# Mutations in a minibinder against ribulose-phosphate 3-epimerase

The target is ribulose-phosphate 3-epimerase from Bacillota.

Target sequence: MKIAPSVYAADIMNLNEQLLELEKNGIDMLHVDVMDGHFVKGMAFGQEHVAMIRRSTAFFLDVHLMVRQPERVIPSIAKAGADMITVHAEATEQLKRTLQQIKKSGVQAGVVLNPGTQPEAIRYVLNDIEMVLIMTVNPGEGGQAFMEDMLPKIAEVQKMVEHTSIDIEVDGSIDDVTAKSSMNAGANIFVSGSYVFNGNITEQIVKLKKVLI

Starting binder sequence: HPGRSGRESERERRERQRKADADEFIAKAKAAVEAGDDARLEELVDEIAAKHPDVLLKLHFLFAKDFNANGGSEGYFNLYQMLYDKYLELQQ

Backbone model:
Amino acid sequence: MKIAPSVYAADIMNLNEQLLELEKNGIDMLHVDVMDGHFVKGMAFGQEHVAMIRRSTAFFLDVHLMVRQPERVIPSIAKAGADMITVHAEATEQLKRTLQQIKKSGVQAGVVLNPGTQPEAIRYVLNDIEMVLIMTVNPGEGGQAFMEDMLPKIAEVQKMVEHTSIDIEVDGSIDDVTAKSSMNAGANIFVSGSYVFNGNITEQIVKLKKVLI
Amino acid sequence: HPGRSGRESERERRERQRKADADEFIAKAKAAVEAGDDARLEELVDEIAAKHPDVLLKLHFLFAKDFNANGGSEGYFNLYQMLYDKYLELQQ
């Protein structure tokens, strides 16, 4: 089980201190949200921020592209230091080609499913990915409740990938309760933003670890 | 070399001043956004860029979050764009 703190919720002005605290708690993976204001209404990180974060840490950078036509930015995001690039199945008409482009850039590839997108969207790209990210809220918006009806979708995807090394990541209002529910459904990577960063980082990581055994 | 108690290194002093200037910028820029004063925003961006060009990218992200929190406010979008444009200008 891996916890991937979402740096969108971090205090960007004190990032190095927060990364050190995460490291002391055995965190080795960060979730980095890239938003273009077109695929989602919000703005977040871009390629220059990914490069800045890369320079600040040796952590595994899990870069989530919430951008329209993500193939346009994959080379620059890979060059910026991403270890994983995930793209939304809904963001491109050429998903398989886009995933192959990520792998050709020398980084791991993943596919993201929005809440309304069927698991069948990944059926013919299983050989092109290392991870499936299942959104448990609508992407690019804060203040949403965890979507309990995504738990059956997690279980469907787990069954599709059960004989592979493909990881199942969840993102959207993840706390110690919803992380447990998602793990029981088949997820093994847990993106947590405000739960980790708006509380005491050490206490919140300890709570997550206790339920993810 | 100075101990942690009783002395602040030059690096620590510069970092503390950078954070203070960034906090002052944030407060003034939010006020200018609320007043719809784009000319004031431009002056503030030029001032912080001259003092602390290395903070521009962090401020850019910070005001992307304010844009999101304020329903896509035009004022926060303008500040967001000014900060990024200034950052890119200084990278040349």

All structures here are predicted, and every binding outcome is computed from them rather than measured.

## L62→F/A64→F/K65→R

Computed against the starting design, L62→F/A64→F/K65→R is strongly negative for binding. Binder L62 rests against target I12 and M13, whereas F62 only grazes I12. F64 adds target A44 to its M43 contact, and R65 keeps the contacts with target Y8 while adding a hydrogen bond to the A10 backbone. However, binder F61, F67 and N68 lose touch with target A44, M43 and G42, respectively. The larger side chains may unseat helix 3, although no single mutation can be blamed.

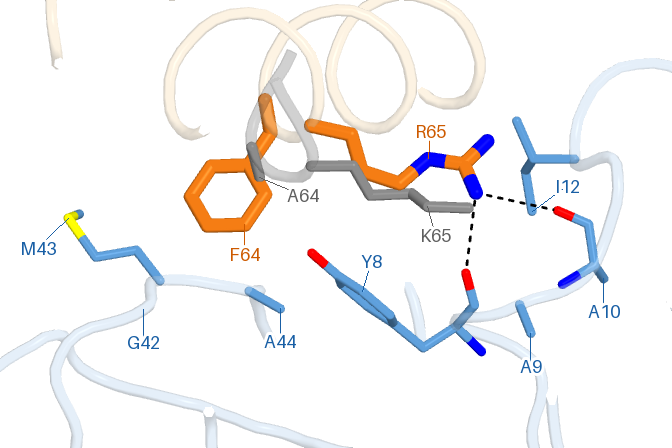
K65→R and A64→F near target Y8, A10, M43 and A44, with old side chains in gray, new ones in orange and target residues in blue. Here and below, any dashes link polar atoms that lie close in one sampled model; some don't hold up in repeat predictions, and the text doesn't count them.

## K19→G/H60→F/Y84→F

Owing to K19→G/H60→F/Y84→F, the complex is predicted to weaken sharply. In the starting design, H60 hydrogen-bonds to target H49, K19 brushes target M13 and N14, and Y84 brushes target E48. The variant cannot be placed reliably on the target. Phenylalanine lacks the polar atoms of histidine, and glycine may destabilize helix 1, but these effects cannot be separated.

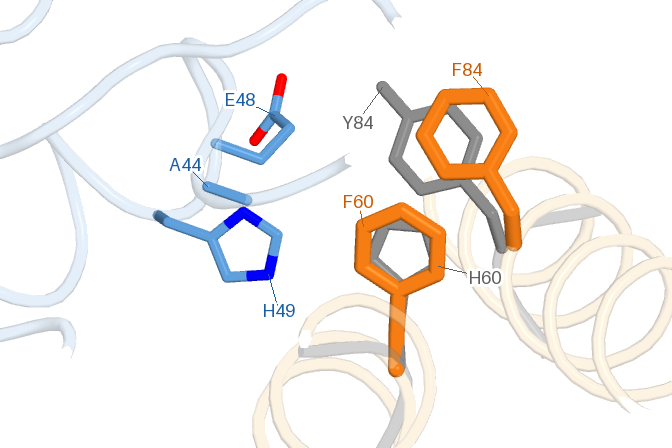
H60→F and Y84→F near target A44, E48 and H49, with the variant overlaid on the earlier pose.

## F67→Y

Carrying F67→Y, the modelled complex appears more stable than the starting design. Both rings lie against target M43, and binder Y84 now settles against target E48. Tyrosine preserves the aromatic contact with methionine, and its hydroxyl may suit a partly exposed position. That hydroxyl shows no hydrogen bond to the target, so the contacts explain the gain only in part. This variant becomes the running best.

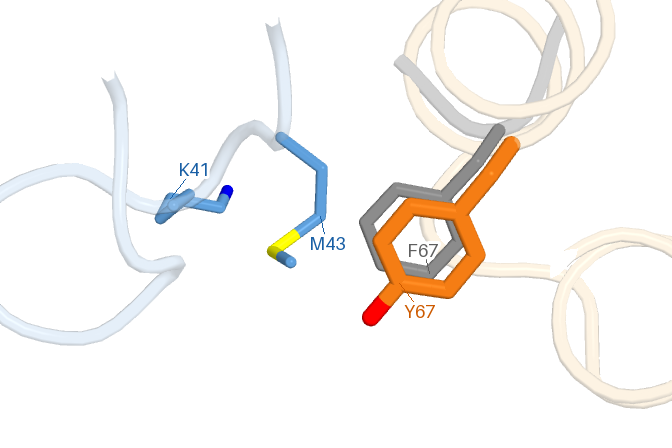
F67→Y beside target K41 and M43.

## K58→W/F61→K/N68→L

Here K58→W/F61→K/N68→L is examined, and predicted binding is greatly diminished. In the running best, K58 lies along target I12, M13 and M52, F61 sits among target Y8, I12, A44, F45 and H49, and N68 hydrogen-bonds to target Y8 and the M43 backbone. The variant docks differently: K61 forms a salt bridge with target D83, L68 meets target D28 and A58, and W58 has no consistent partner. Losing both the central ring and the N68 hydrogen bonds plausibly makes the original site unfavorable.

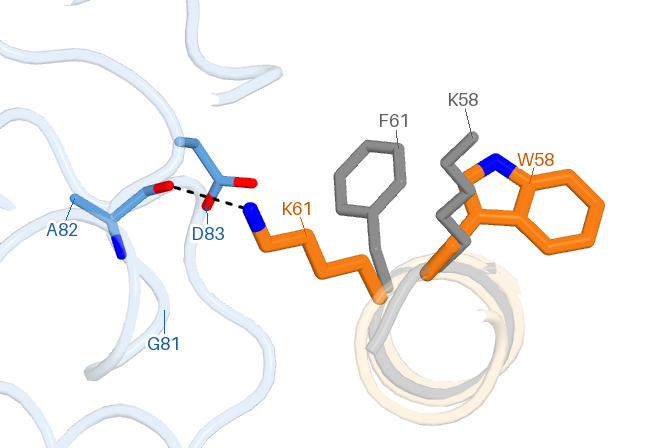
F61→K and K58→W with target G81, A82 and D83, the earlier binder overlaid on the variant's pose.

## F61→R

For F61→R, the computed outcome against the running best is strongly negative. The phenylalanine occupies a largely hydrophobic patch around target Y8, I12, A44 and F45, and with arginine no dependable binding arrangement emerges. This single mutation isolates position 61 and suggests that the patch poorly accommodates a charge in place of the ring.

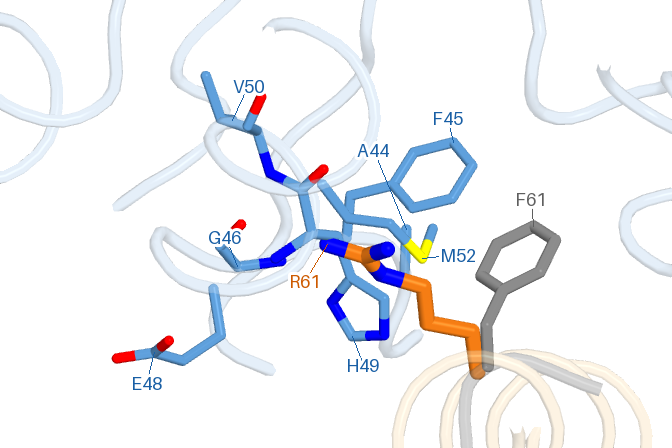
F61→R near target A44, F45, E48 and H49, with the variant overlaid on the earlier pose.

## H60→S

With H60→S, the complex is expected to hold about as well as before. Binder H60 leans against target H49, while S60 hydrogen-bonds to it. Binder Y84 gains a hydrogen bond to the target E48 backbone and a contact with H49, and binder L88 reaches E48. In exchange, binder F61 loses target H49 and binder Y87 loses its hydrogen bond to E48. These changes seem to cancel, and the running best keeps H60.

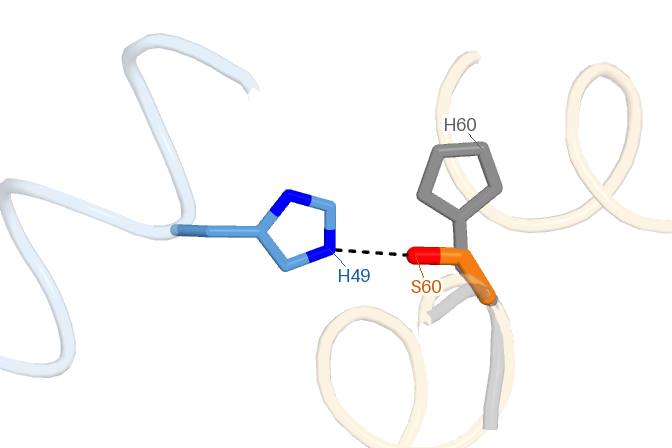
H60→S beside target H49.

## L62→Y/N68→M/Y84→T

Carrying L62→Y/N68→M/Y84→T, the predicted complex appears far less stable than the running best. Methionine cannot reproduce the hydrogen bonds from the N68 amide to target Y8 and M43. Y62 only skims target I12 and M13, and the shorter T84 loses target E48. Binder L59 gains target M13, but A64 and Y67 come away from target M43, and F61 from target H49. Each mutated position loses contact, so all may contribute.

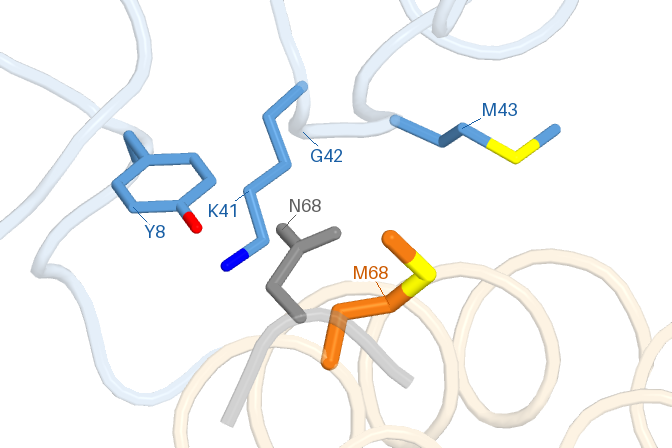
N68→M near target Y8, K41, G42 and M43.

## R4→P

Here R4→P is examined, and predicted binding is essentially unaffected. Neither residue makes lasting contact with the target, and the position lies in a loop, where proline is generally easier to accommodate than in a helix. The mutation is not retained.

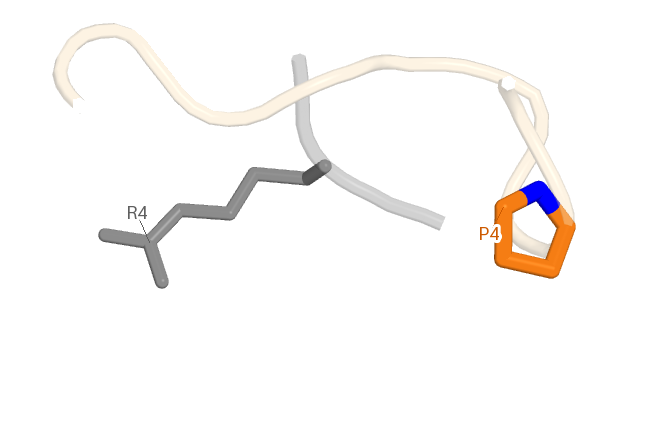
R4→P, with the earlier binder overlaid on the variant's pose and no target residue nearby.

## E34→A

Computed against the running best, E34→A is flat for binding. This helix 1 position does not engage the target with either side chain. Binder L59 picks up a contact with target M13 to no evident benefit, and the running best is unchanged.

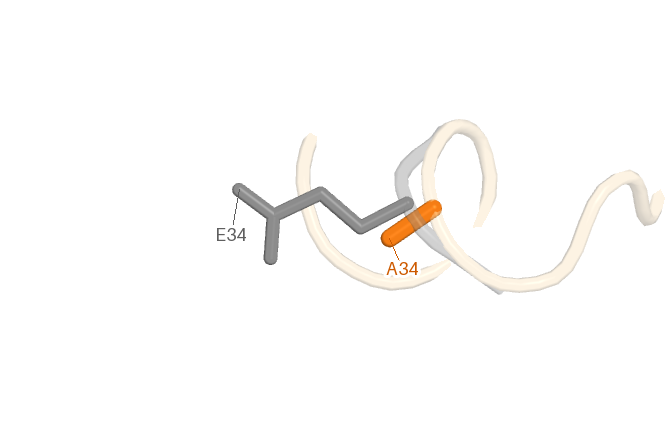
E34→A, with no target residue close enough to show.

## E42→D

After E42→D, the complex is predicted to stay much as it was. The mutation shortens a helix 2 side chain while preserving its charge, and neither form has a stable target contact, which probably explains the tolerance. E42 is kept.

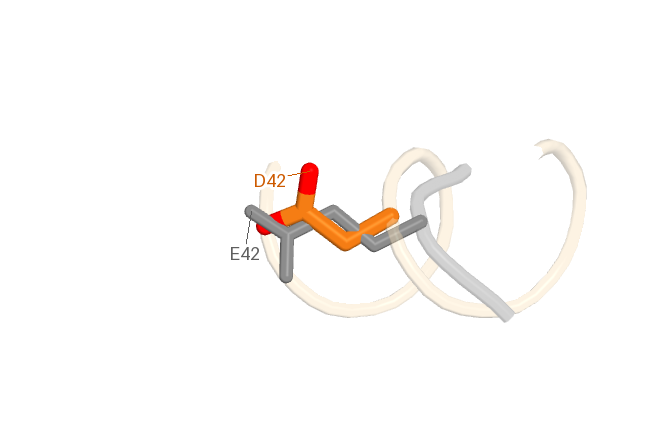
E42→D, with no target residue in the vicinity.

## V55→I

Carrying V55→I, the modelled complex appears about as stable as the running best. Both branched hydrophobic residues touch target M13, and the extra carbon finds no new partner. The running best keeps valine.

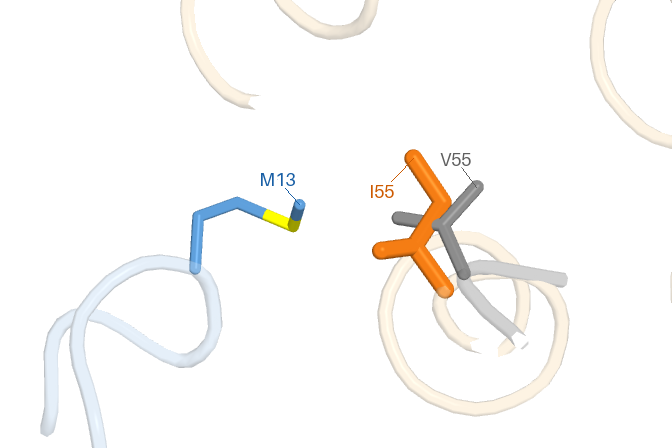
V55→I beside target M13.

## E34→A/D66→A/L79→A

Here E34→A/D66→A/L79→A is examined, and predicted binding is enhanced. None of these positions contacts the target consistently, before or after, so direct contacts do not explain the gain. E34→A alone is neutral, which points to D66→A, L79→A or some combination of the mutations. Alanine favors helices more than aspartate does and might steady helix 3, but no variant tests this separately. All three mutations are carried forward alongside F67→Y.

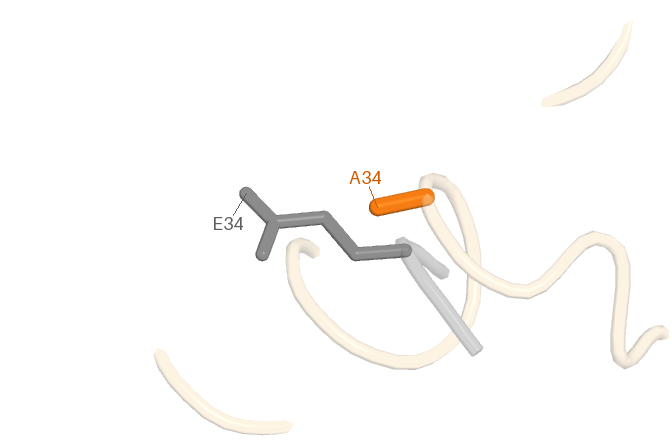
E34→A in the triple variant, with no target residue near enough to draw.

## K65→F

Relative to the new running best, the computed effect of K65→F is strongly negative. Binder K65 lies against target Y8 and hydrogen-bonds to its backbone, whereas the variant has no well-defined placement. Phenylalanine offers nonpolar surface but no side-chain donor, so the lost hydrogen bond, the rigid bulk of the ring or both are likely responsible.

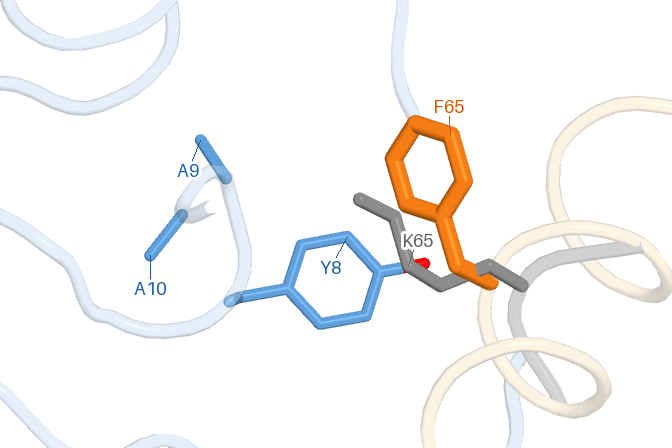
K65→F near target Y8, A9 and A10.

## K65→Y/N68→F/Y80→F

Owing to K65→Y/N68→F/Y80→F, the modelled complex weakens greatly. The variant replaces both binder residues that hydrogen-bond to target Y8, together with Y80, which borders target M43. Its position on the target is too uncertain to assign new contacts. The result resembles that of K65→F and is consistent with aromatic rings fitting poorly at these polar sites, although each mutation's share is unknown.

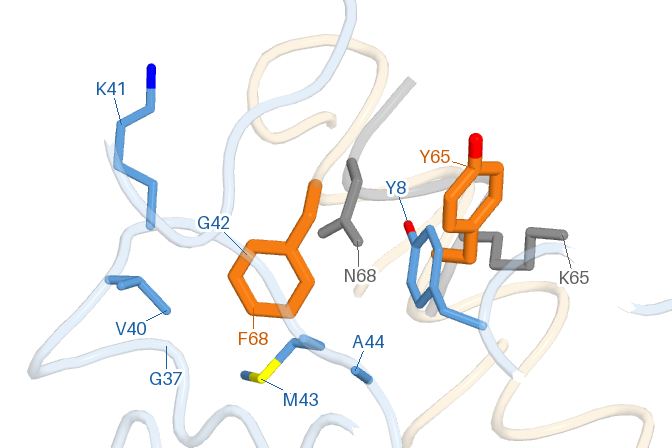
N68→F and K65→Y near target Y8, G42 and M43, with the variant overlaid on the earlier pose.

## F61→M/N68→Y/L88→R

Carrying F61→M/N68→Y/L88→R, the predicted complex appears much less stable than the running best. M61 retains target Y8, A44 and F45 but loses I12 and H49, and binder L62 also loses I12. Y68 touches target K41, G42 and E141 without the hydrogen bonds of N68. R88 turns a marginal contact with target E48 into a salt bridge, and binder H60 gains a hydrogen bond to target H49. These additions apparently fail to offset the losses around positions 61 and 68, and the variant is dropped.

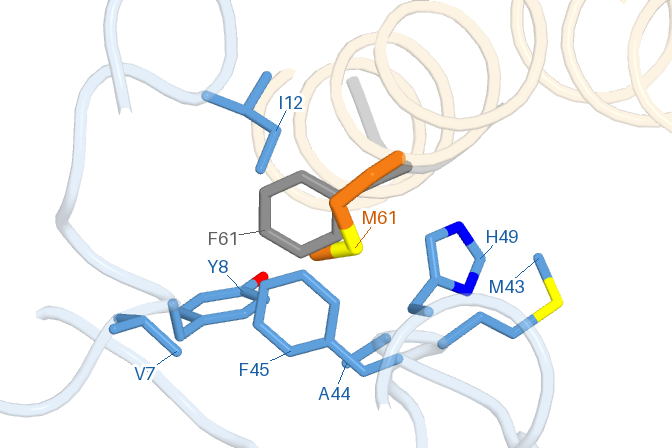
F61→M among target Y8, I12, A44, F45 and H49.

## The final design

The best design overall carries E34→A/D66→A/F67→Y/L79→A. It is predicted to bind far better than the starting design, and its interface is modelled with confidence.

Final binder sequence: HPGRSGRESERERRERQRKADADEFIAKAKAAVAAGDDARLEELVDEIAAKHPDVLLKLHFLFAKAYNANGGSEGYFNAYQMLYDKYLELQQ

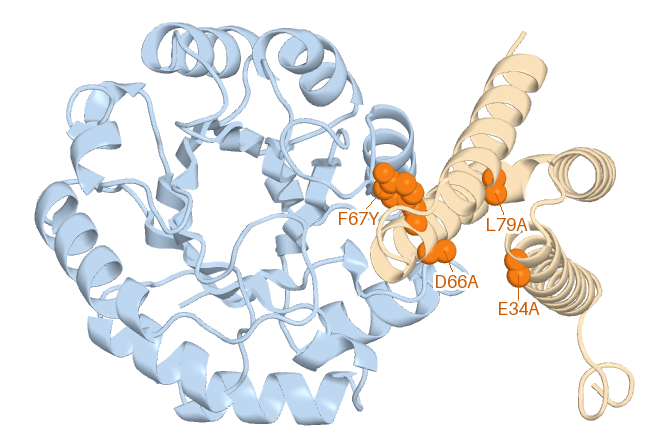
The final complex, with the target in pale blue, the binder in pale orange and side chains that differ from the start as orange spheres.

## What the predictions favor for this target

The predictions favor a helix that covers the target's hydrophobic surface and supplies well-placed hydrogen bonds beside it. Binder position 61 prefers phenylalanine, set among target Y8, I12, A44, F45 and H49. Lysine at 65 bonds to the target Y8 backbone, and asparagine at 68 bridges Y8 and the M43 backbone. Single mutations support the roles of F61 and K65, while the evidence for N68 comes only from combined mutations.

Around this center, binder A64, Y67, F77 and Y80 surround target M43, with tyrosine preferred over phenylalanine at 67. Binder K58 and L62 offer aliphatic surface to target I12, and binder L57, Y84 and Y87 meet target E48. Position 60 tolerates serine and position 55 isoleucine, and alanines at 34, 66 and 79 help as a set without steady target contacts.

The predictions disfavor a positive charge at 61, an aromatic ring at 65, and combinations that enlarge L62 or trade the N68 amide for a hydrophobic or aromatic side chain. In these variants, new salt bridges and hydrogen bonds elsewhere do not make up for disturbing the central contacts.